# Fitting a minibinder to cereblon

How does a helix grip a surface where tryptophan and histidine rings lie among charged side chains and exposed backbone? Burying such a surface displaces water, and any polar group left without a partner carries a cost. This was the problem posed by protein cereblon from a flowering plant. Every structure and binding verdict here was computed, and none was measured.

Target sequence: MWKQISGAPKIHDLVKNPDILSFYIASRLPLSQTTRQELLEIHGVSYRLQRELQLLERFNIVRCKSCQTVIAKRSDMLVMSSDGPLNAYVNTHGFVSETMTFYDASHVVLNGHPIKEHSWFPGYAWTITNCEVCESHMGWLFTTSKKNLKPKHFWAIRSSQIADDACISS

Starting binder: SEERDREIAKVFFADEAARHLRLLNRQGLSREEKRARVKKKLNRYKKDLFEASDIPLSIIEAALDSAMQKVDRALARQQ

Computed backbone of the complex, before any changes:
């Protein structure tokens, strides 16, 4: 469901240690402090994991804010920055673009050609990416032709364009 | 640079205008309807490009205007 990030436990340790897995999940879900605290206070690893699976299933789908079309899955999130998969970038006009990065996206269309200028990711060109259904600006596709860069492409989806129903209230 | 920003914006708006006009030509719309829809689309794109890049607004607007001049010439040839 999640990707390795800086400081994360190794996958082998997570499989062997359900307590470590459960706390790692609780620390990485984008939850309110209240909800995160409630998870951490659950007695019993099985109960905490079950609640976390319910939350993950609800959080897994990323939808267009305007039309609710499925755009991405949180299970496809990747880390392109040392600060994690959710980052904010500010242009010279003062606009803040908070983005989440993904290996894959669905129901999107590309506008224009890849552009290398002003790229937030060295070696990657960006292409404006819109919702296929409502044409809202969802973010960017980043592509590279450089042999030493991986992945060869990824999507950055604007948090401001993600539907709020990913928020958990249970 | 400013010169590079102008080239990027000019090419980008010209390509988008041409693409949308081709799609609209399939729909039996009047010249005025096609023009209005292309302009509306480019104005939405202007906002997105201003927010998504460091390209100055004046350069973005000039590129949009240039693209609309090309659209006007293309529509005139059809009529």
């Amino acid at each position: 469901m999640w990707k390795q990030i800086s400081g994360a436990p190794k996958i082998h340790d997570l499989v062997k240690n359900p307590d470590i897995l459960s706390f790692y999940i609780a620390s990485r879900l984008p939850l309110s402090q209240t909800t995160r605290q409630e998870l951490l206070e659950i007695h019993g690893v099985s109960y905490r994991l079950q609640r976390e699976l319910q939350l993950l299933e609800r959080f897994n789908i990323v939808r267009c804010k305007s039309c609710q079309t499925v755009i991405a899955k949180r299970s496809d999130m990747l880390v392109m920055s040392s600060d994690g998969p959710l980052n904010a970038y500010v242009n010279t006009h003062g606009f803040v673009s908070e983005t989440m990065t993904f290996y894959d996206a669905s129901h999107v269309v590309l506008n224009g050609h890849p552009i290398k200028e002003h790229s937030w990711f060295p070696g990657y060109a960006w292409t404006i990416t819109n919702c296929e259904v409502c044409e809202s600006h969802m973010g960017w596709l980043f592509t590279t032709s450089k042999k030493n860069l991986k992945p060869k492409h990824f999507w950055a989806i604007r948090s401001s364009q993600i539907a709020d129903d990913a928020c958990i209230s249970s | 640079s400013e010169e590079r920003d102008r080239e990027i914006a000019k090419v980008f708006f010209a390509d988008e205008a041409a693409r949308h006009l081709r799609l609209l030509n399939r729909q039996g719309l009047s010249r005025e309807e096609k023009r209005a829809r292309v302009k509306k689309k480019l104005n939405r794109y202007k906002k997105d490009l201003f927010e998504a890049s460091d390209i100055p607004l004046s350069i973005i607007e000039a590129a949009l205007d240039s693209a609309m001049q090309k659209v006007d010439r293309a529509l005139a040839r059809q009529q």

The 79-residue minibinder met the target with two helices and a loop; all higher residue numbers belong to cereblon. Each step made one swap in the best design so far, the parent, and was judged against it.

## 1. Asp15→His

Predicted affinity decreased with Asp15→His. On the binder's first helix, aspartate had hydrogen-bonded to the target's His113, whereas the new histidine could not be placed reliably. A carboxylate was probably the better partner for that ring, and Asp15 stayed.

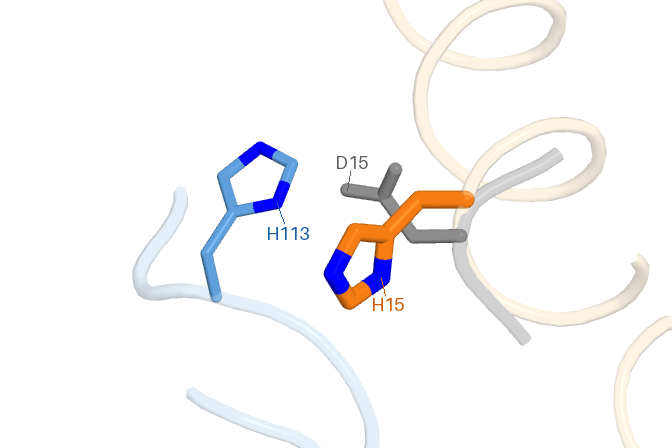
Asp15→His beside His113, with the old side chain gray, the new one orange and target residues blue. Only one of the repeated predictions is pictured each time, with dashes for its possible hydrogen bonds; a bond that most other predictions lack is treated as absent in the text.

## 2. Phe12→Gln

Phe12→Gln, also on the first helix, produced a large increase in predicted affinity and became the parent. Phenylalanine had rested against the target's Asn111, Gly112 and Ile128. Glutamine lay along Gly112, His113 and Ile115 and hydrogen-bonded to the backbone of His113, while binder residues 15, 16 and 48 gained packing. The amide likely satisfied exposed backbone as a phenyl ring could not.

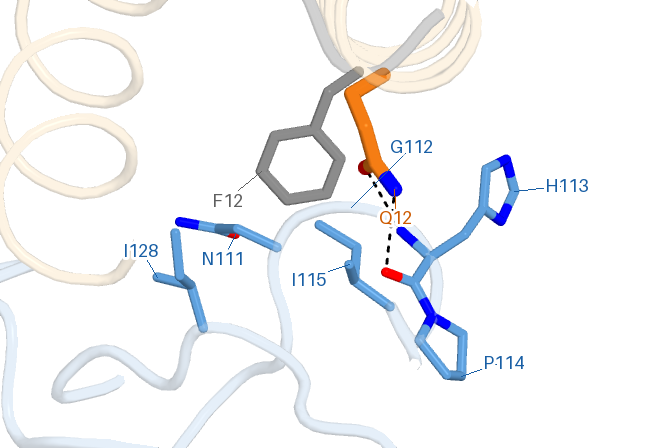
Phe12→Gln with target residues Asn111, Gly112, His113, Ile115 and Ile128.

## 3. Lys41→Arg

Lys41→Arg was inferior by the score and was dropped. On the second helix, lysine's salt bridge to the target's Glu135 gave way to an arginine hydrogen bond with Asn111. The binder's Glu16 and Arg19 lost contact with Asn111, and Ala52 with Trp126. Arginine may have disturbed its neighbors in this pose, though the cause was uncertain.

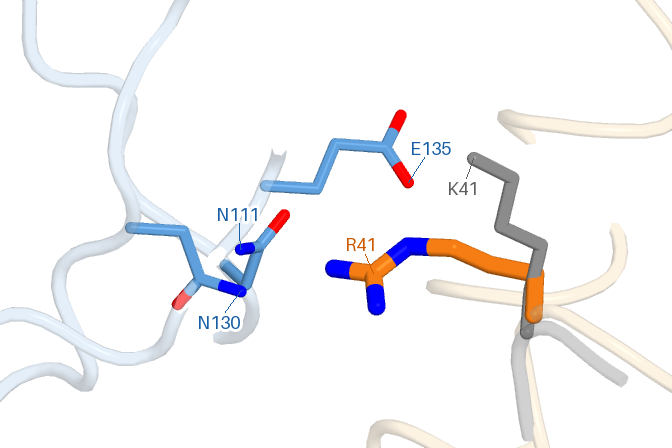
Lys41→Arg with target residues Asn111, Asn130 and Glu135.

## 4. Ser53→Arg

The loop swap Ser53→Arg was predicted to be deleterious. Serine had sat against the target's His118 and Trp126, its backbone bonded to Asn91 and His93. Arginine added packing with Trp120 and Trp140 but lost those bonds. The binder shifted, and despite new salt bridges elsewhere, Gln12 and Asp15 lost their hydrogen bonds to His113. The long side chain apparently did not fit the original pose, so serine remained.

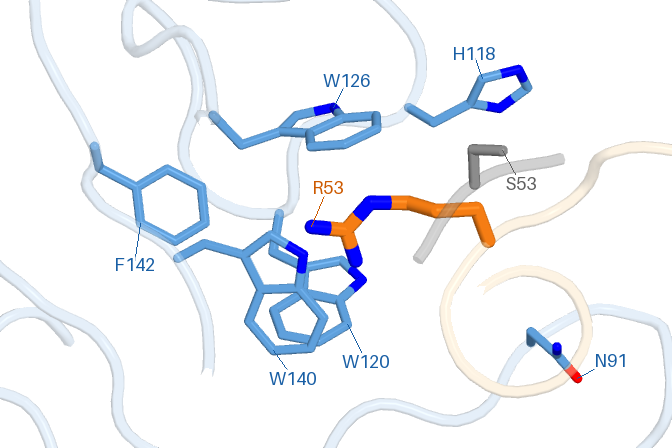
Ser53→Arg with target residues Asn91, His118, Trp120, Trp126 and Trp140.

## 5. Phe50→Trp

Phe50→Trp left predicted affinity essentially unchanged and was not kept. Near the end of the second helix, tryptophan preserved the backbone bond to the target's Asn91 and the packing with His93, but not that with Phe95. The larger ring offered no evident advantage.

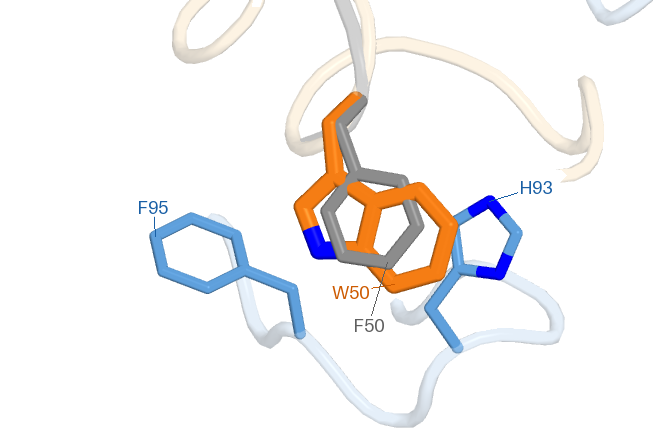
Phe50→Trp with target residues His93 and Phe95.

## 6. Ala52→Ser

With Ala52→Ser, predicted affinity increased, giving a new parent. Alanine, closing the second helix, had nestled against the target's Trp126 and Trp140. Serine kept both contacts and added a hydrogen bond to Trp140. A small hydroxyl can pair with an indole NH, which plausibly outweighed the loss of the bond from the binder's Ser53 backbone to His93.

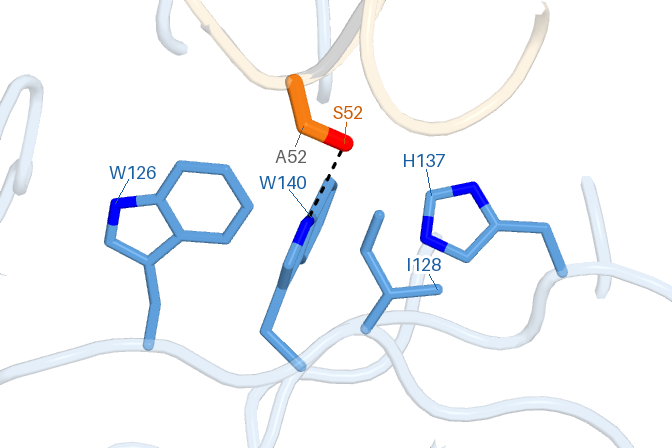
Ala52→Ser with target residues Trp126 and Trp140.

## 7. Phe50→Tyr

Phe50→Tyr was predicted to be neutral, so phenylalanine stayed. Like tryptophan, tyrosine held the target's Asn91 and His93 and let go of Phe95; the binder's Ser53 also regained its bond to His93. The identity of this aromatic ring seemed to matter little.

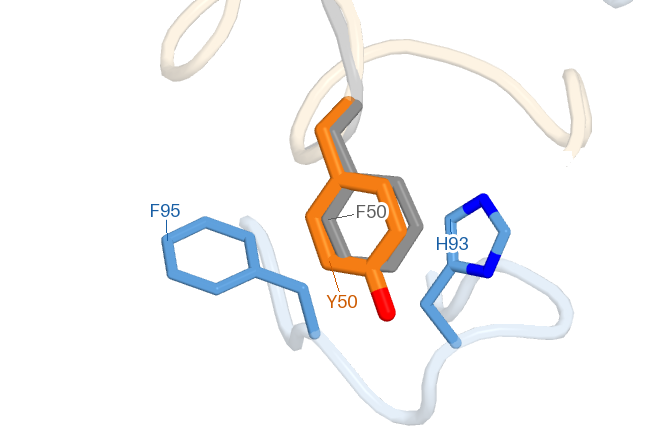
Phe50→Tyr with target residues His93 and Phe95.

## 8. Ser52→Gly

Predicted affinity decreased sharply with Ser52→Gly, which was discarded. Serine's packing and hydrogen bond at the tryptophans disappeared, leaving glycine only grazing the target's Asn91 and Trp140. Binder residues 19, 44 and 45 also lost contacts. Glycine probably left a void and loosened the end of the helix.

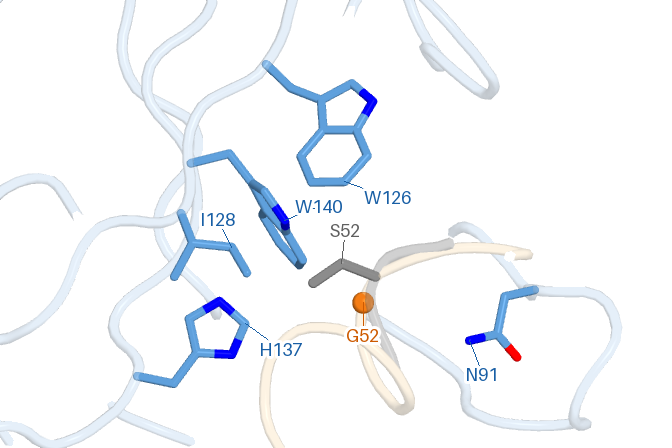
Ser52→Gly with target residues Asn91, Trp126 and Trp140.

## 9. Ile55→Glu

Ile55→Glu, in the loop, was far inferior by the score, and isoleucine was retained. The backbone bond to the target's His93 survived, but packing against His118 did not. On the first helix, Arg4 lost its hold on Glu117 and Asp5 its bond to His118. The nonpolar side chain may have braced this whole end of the interface.

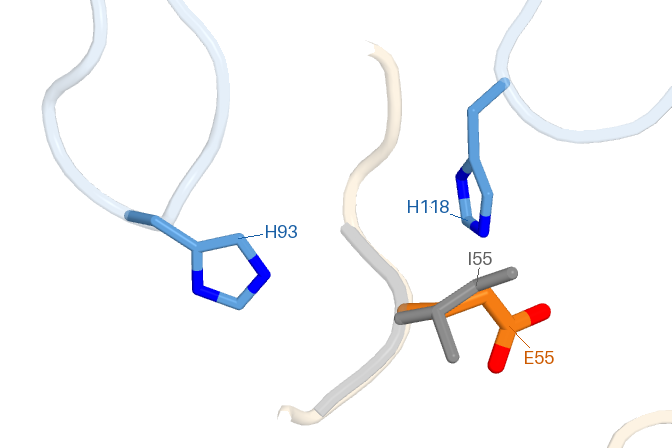
Ile55→Glu with target residues His93 and His118.

## 10. Glu16→Val

Glu16→Val made no clear difference to predicted affinity and was set aside. From the first helix, glutamate had contacted the target's Asn111 and bonded to the Gly112 backbone; valine hardly reached either. The binder's Lys41 moved from Glu135 to Asn111, and Arg19 and Arg44 lost hydrogen bonds. This polar network appeared able to rearrange cheaply.

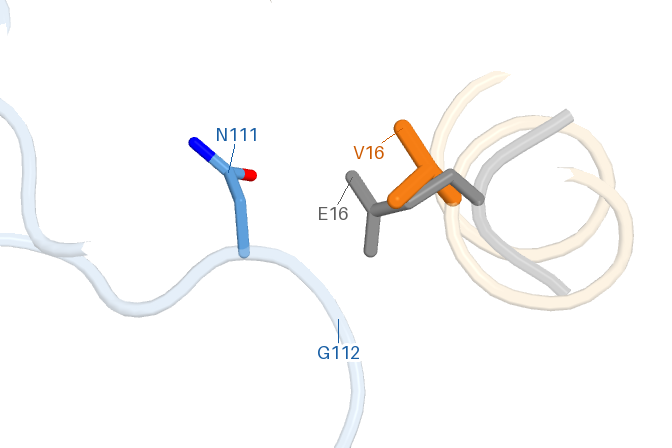
Glu16→Val with target residues Asn111 and Gly112.

## 11. Glu51→Gln

The second-helix swap Glu51→Gln scored level with the parent, which stood. Glutamine gave up the salt bridge to the target's Arg158 while keeping the backbone bond to Asn91 and the packing with Phe95. The charge pair evidently contributed little.

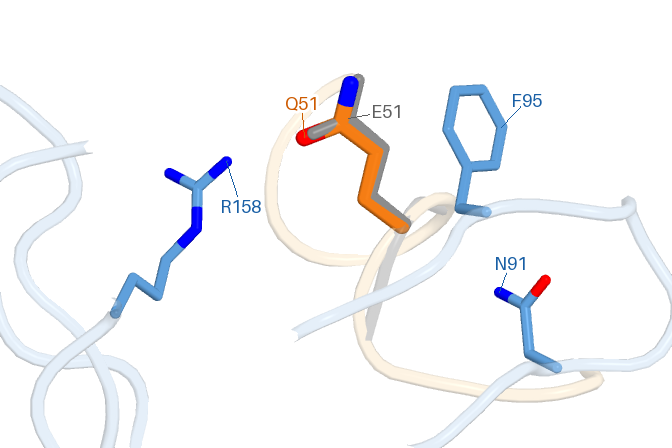
Glu51→Gln with target residues Asn91, Phe95 and Arg158.

## 12. Asp54→His

Asp54→His was predicted to be neutral and was not adopted. In the loop, both residues hydrogen-bonded to the side chain and backbone of the target's Thr92 and leaned on His118; histidine also touched Asn91. Hydrogen bonding, more than charge, seemed to be the job here.

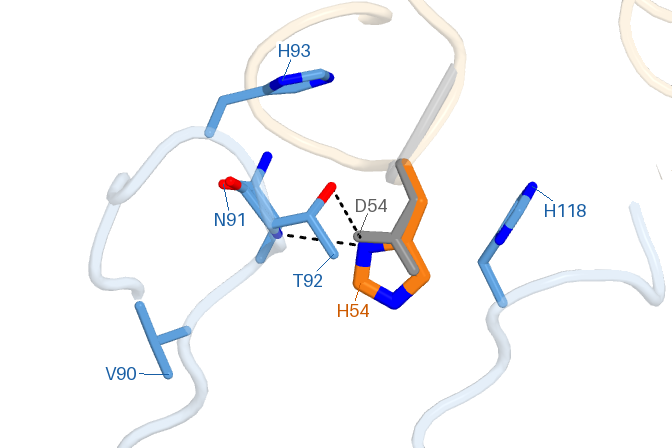
Asp54→His with target residues Asn91, Thr92 and His118.

## 13. Ser52→Leu

Ser52→Leu brought a large decrease in predicted affinity, so serine stayed. Leucine still touched the target's Trp140 but could not hydrogen-bond to it, and it left Trp126 for Ile128 and His137. Together with alanine and glycine, this suggested a niche that needed filling but had room only for a small side chain.

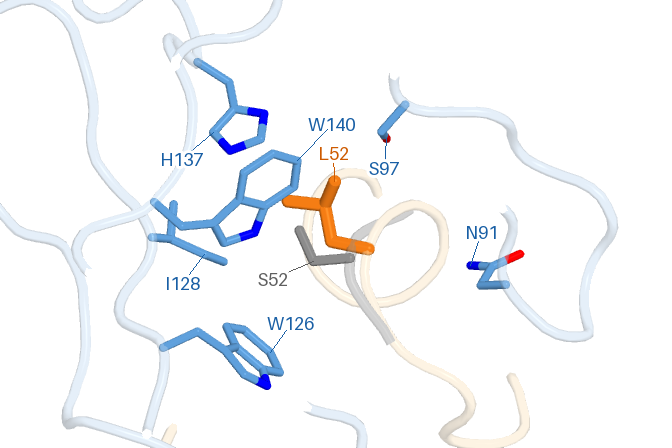
Ser52→Leu with target residues Trp126, Ile128, His137 and Trp140.

## 14. Glu51→Asp

Predicted affinity held steady with Glu51→Asp, and the parent was unchanged. The shorter acid lost the salt bridge to the target's Arg158 but kept its contacts with Asn91 and Phe95, although the binder's Phe50 slipped off Phe95. As with glutamine, the bridge looked dispensable.

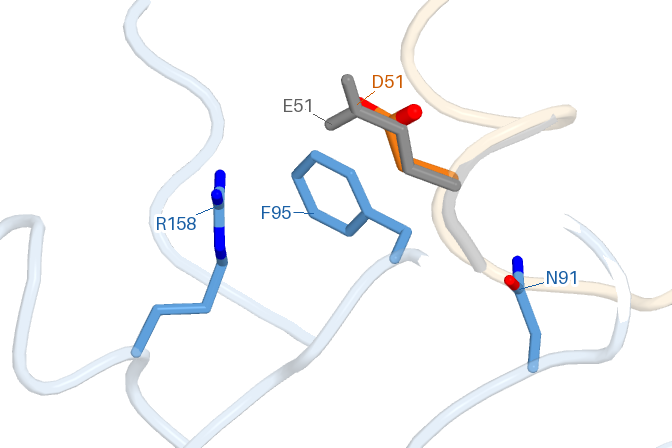
Glu51→Asp with target residues Asn91, Phe95 and Arg158.

## 15. Lys41→Arg

Retried in the parent carrying Ser52, Lys41→Arg was predicted to be neutral and was not kept. This time arginine preserved the salt bridge to the target's Glu135, while the binder's Arg44 lost its bond to the Glu135 backbone. The same swap could thus settle differently in a slightly different parent.

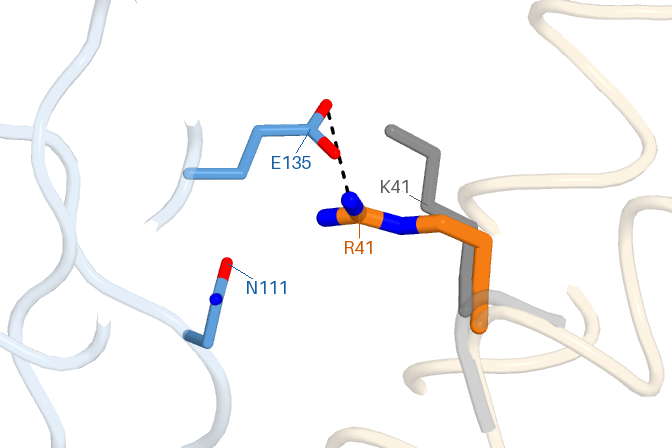
Lys41→Arg with target residues Asn111 and Glu135.

## 16. Ile8→Asn

Ile8→Asn tied with the parent by the score, and isoleucine remained. On the first helix, packing against the target's Ile115 and Glu117 was exchanged for a hydrogen bond to Glu117. Nonpolar and polar contacts seemed to serve about equally here.

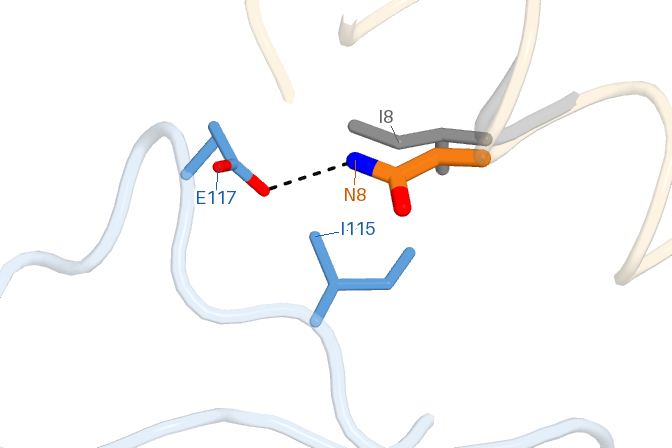
Ile8→Asn with target residues Ile115 and Glu117.

## 17. Glu51→Pro

Glu51→Pro was predicted to be strongly deleterious and was rejected. Position 51 left the target's Asn91, Phe95 and Arg158 to lie among Trp120, Trp126 and Trp140, its backbone now bonded to Trp120. Proline lacks an amide hydrogen and restricts the chain. Since glutamine and aspartate were tolerated, the damage probably came from the altered backbone.

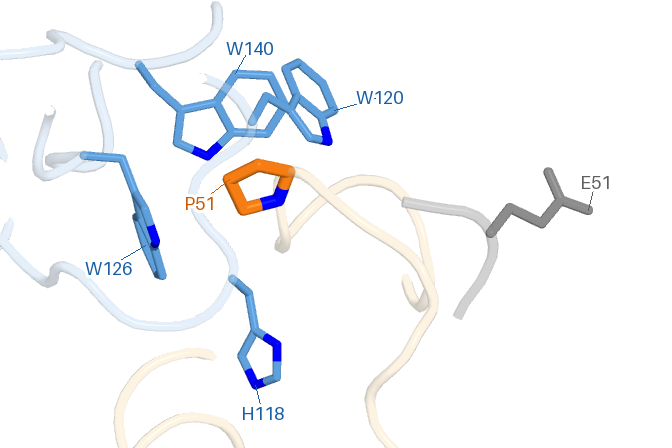
Glu51→Pro, with the old binder laid onto the new pose, near target residues Trp120, Trp126 and Trp140.

## 18. Lys41→Ser

Lys41→Ser did not appreciably move predicted affinity, so lysine stayed. Serine made no lasting contact with the target, and the binder's Arg44 lost its bond to the Glu135 backbone. The Lys41 salt bridge therefore appeared optional, making its loss an unlikely sole explanation for step 3.

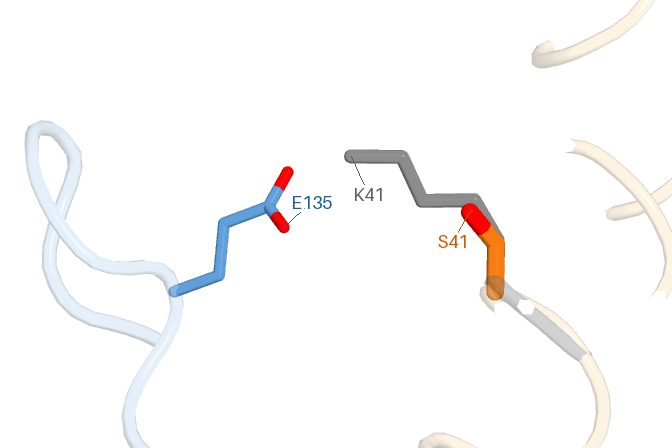
Lys41→Ser with target residue Glu135.

## What this target wants

The best design carried Phe12→Gln and Ala52→Ser. It was far superior to the start by the score, and its interface was predicted with confidence.

Final binder: SEERDREIAKVQFADEAARHLRLLNRQGLSREEKRARVKKKLNRYKKDLFESSDIPLSIIEAALDSAMQKVDRALARQQ

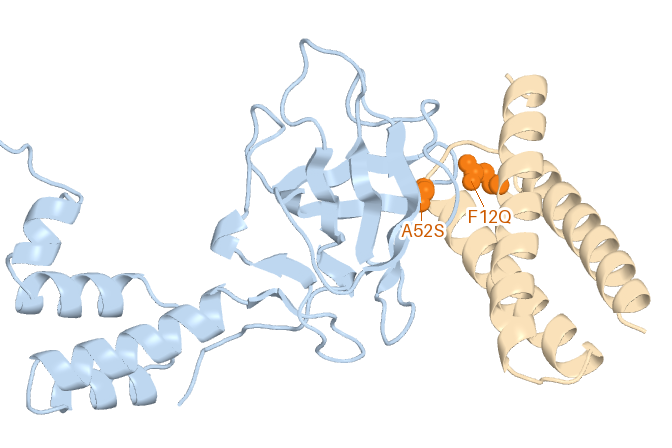
The final complex, with the target pale blue, the binder pale orange and the changed side chains at positions 12 and 52 as orange spheres.

The predictions favored polar groups placed precisely: on the first helix, a glutamine at binder position 12 to meet the target's His113 backbone, and an aspartate at 15 for the same histidine. Binder residues 50 to 55 formed the other anchor, bonding through their backbone to Asn91 and His93. There the models preferred serine at 52 against Trp126 and Trp140, a small residue at 53 and a nonpolar one at 55 against His118.

Binder positions 8, 16, 50 and 54 accepted the alternatives tried, and the salt bridges from 41 and 51 could each be spared. The predictions argued against an aromatic ring at 12 or 15, proline at 51, glycine or bulk at 52, arginine at 53 and an acid at 55, while arginine at 41 was neutral at best.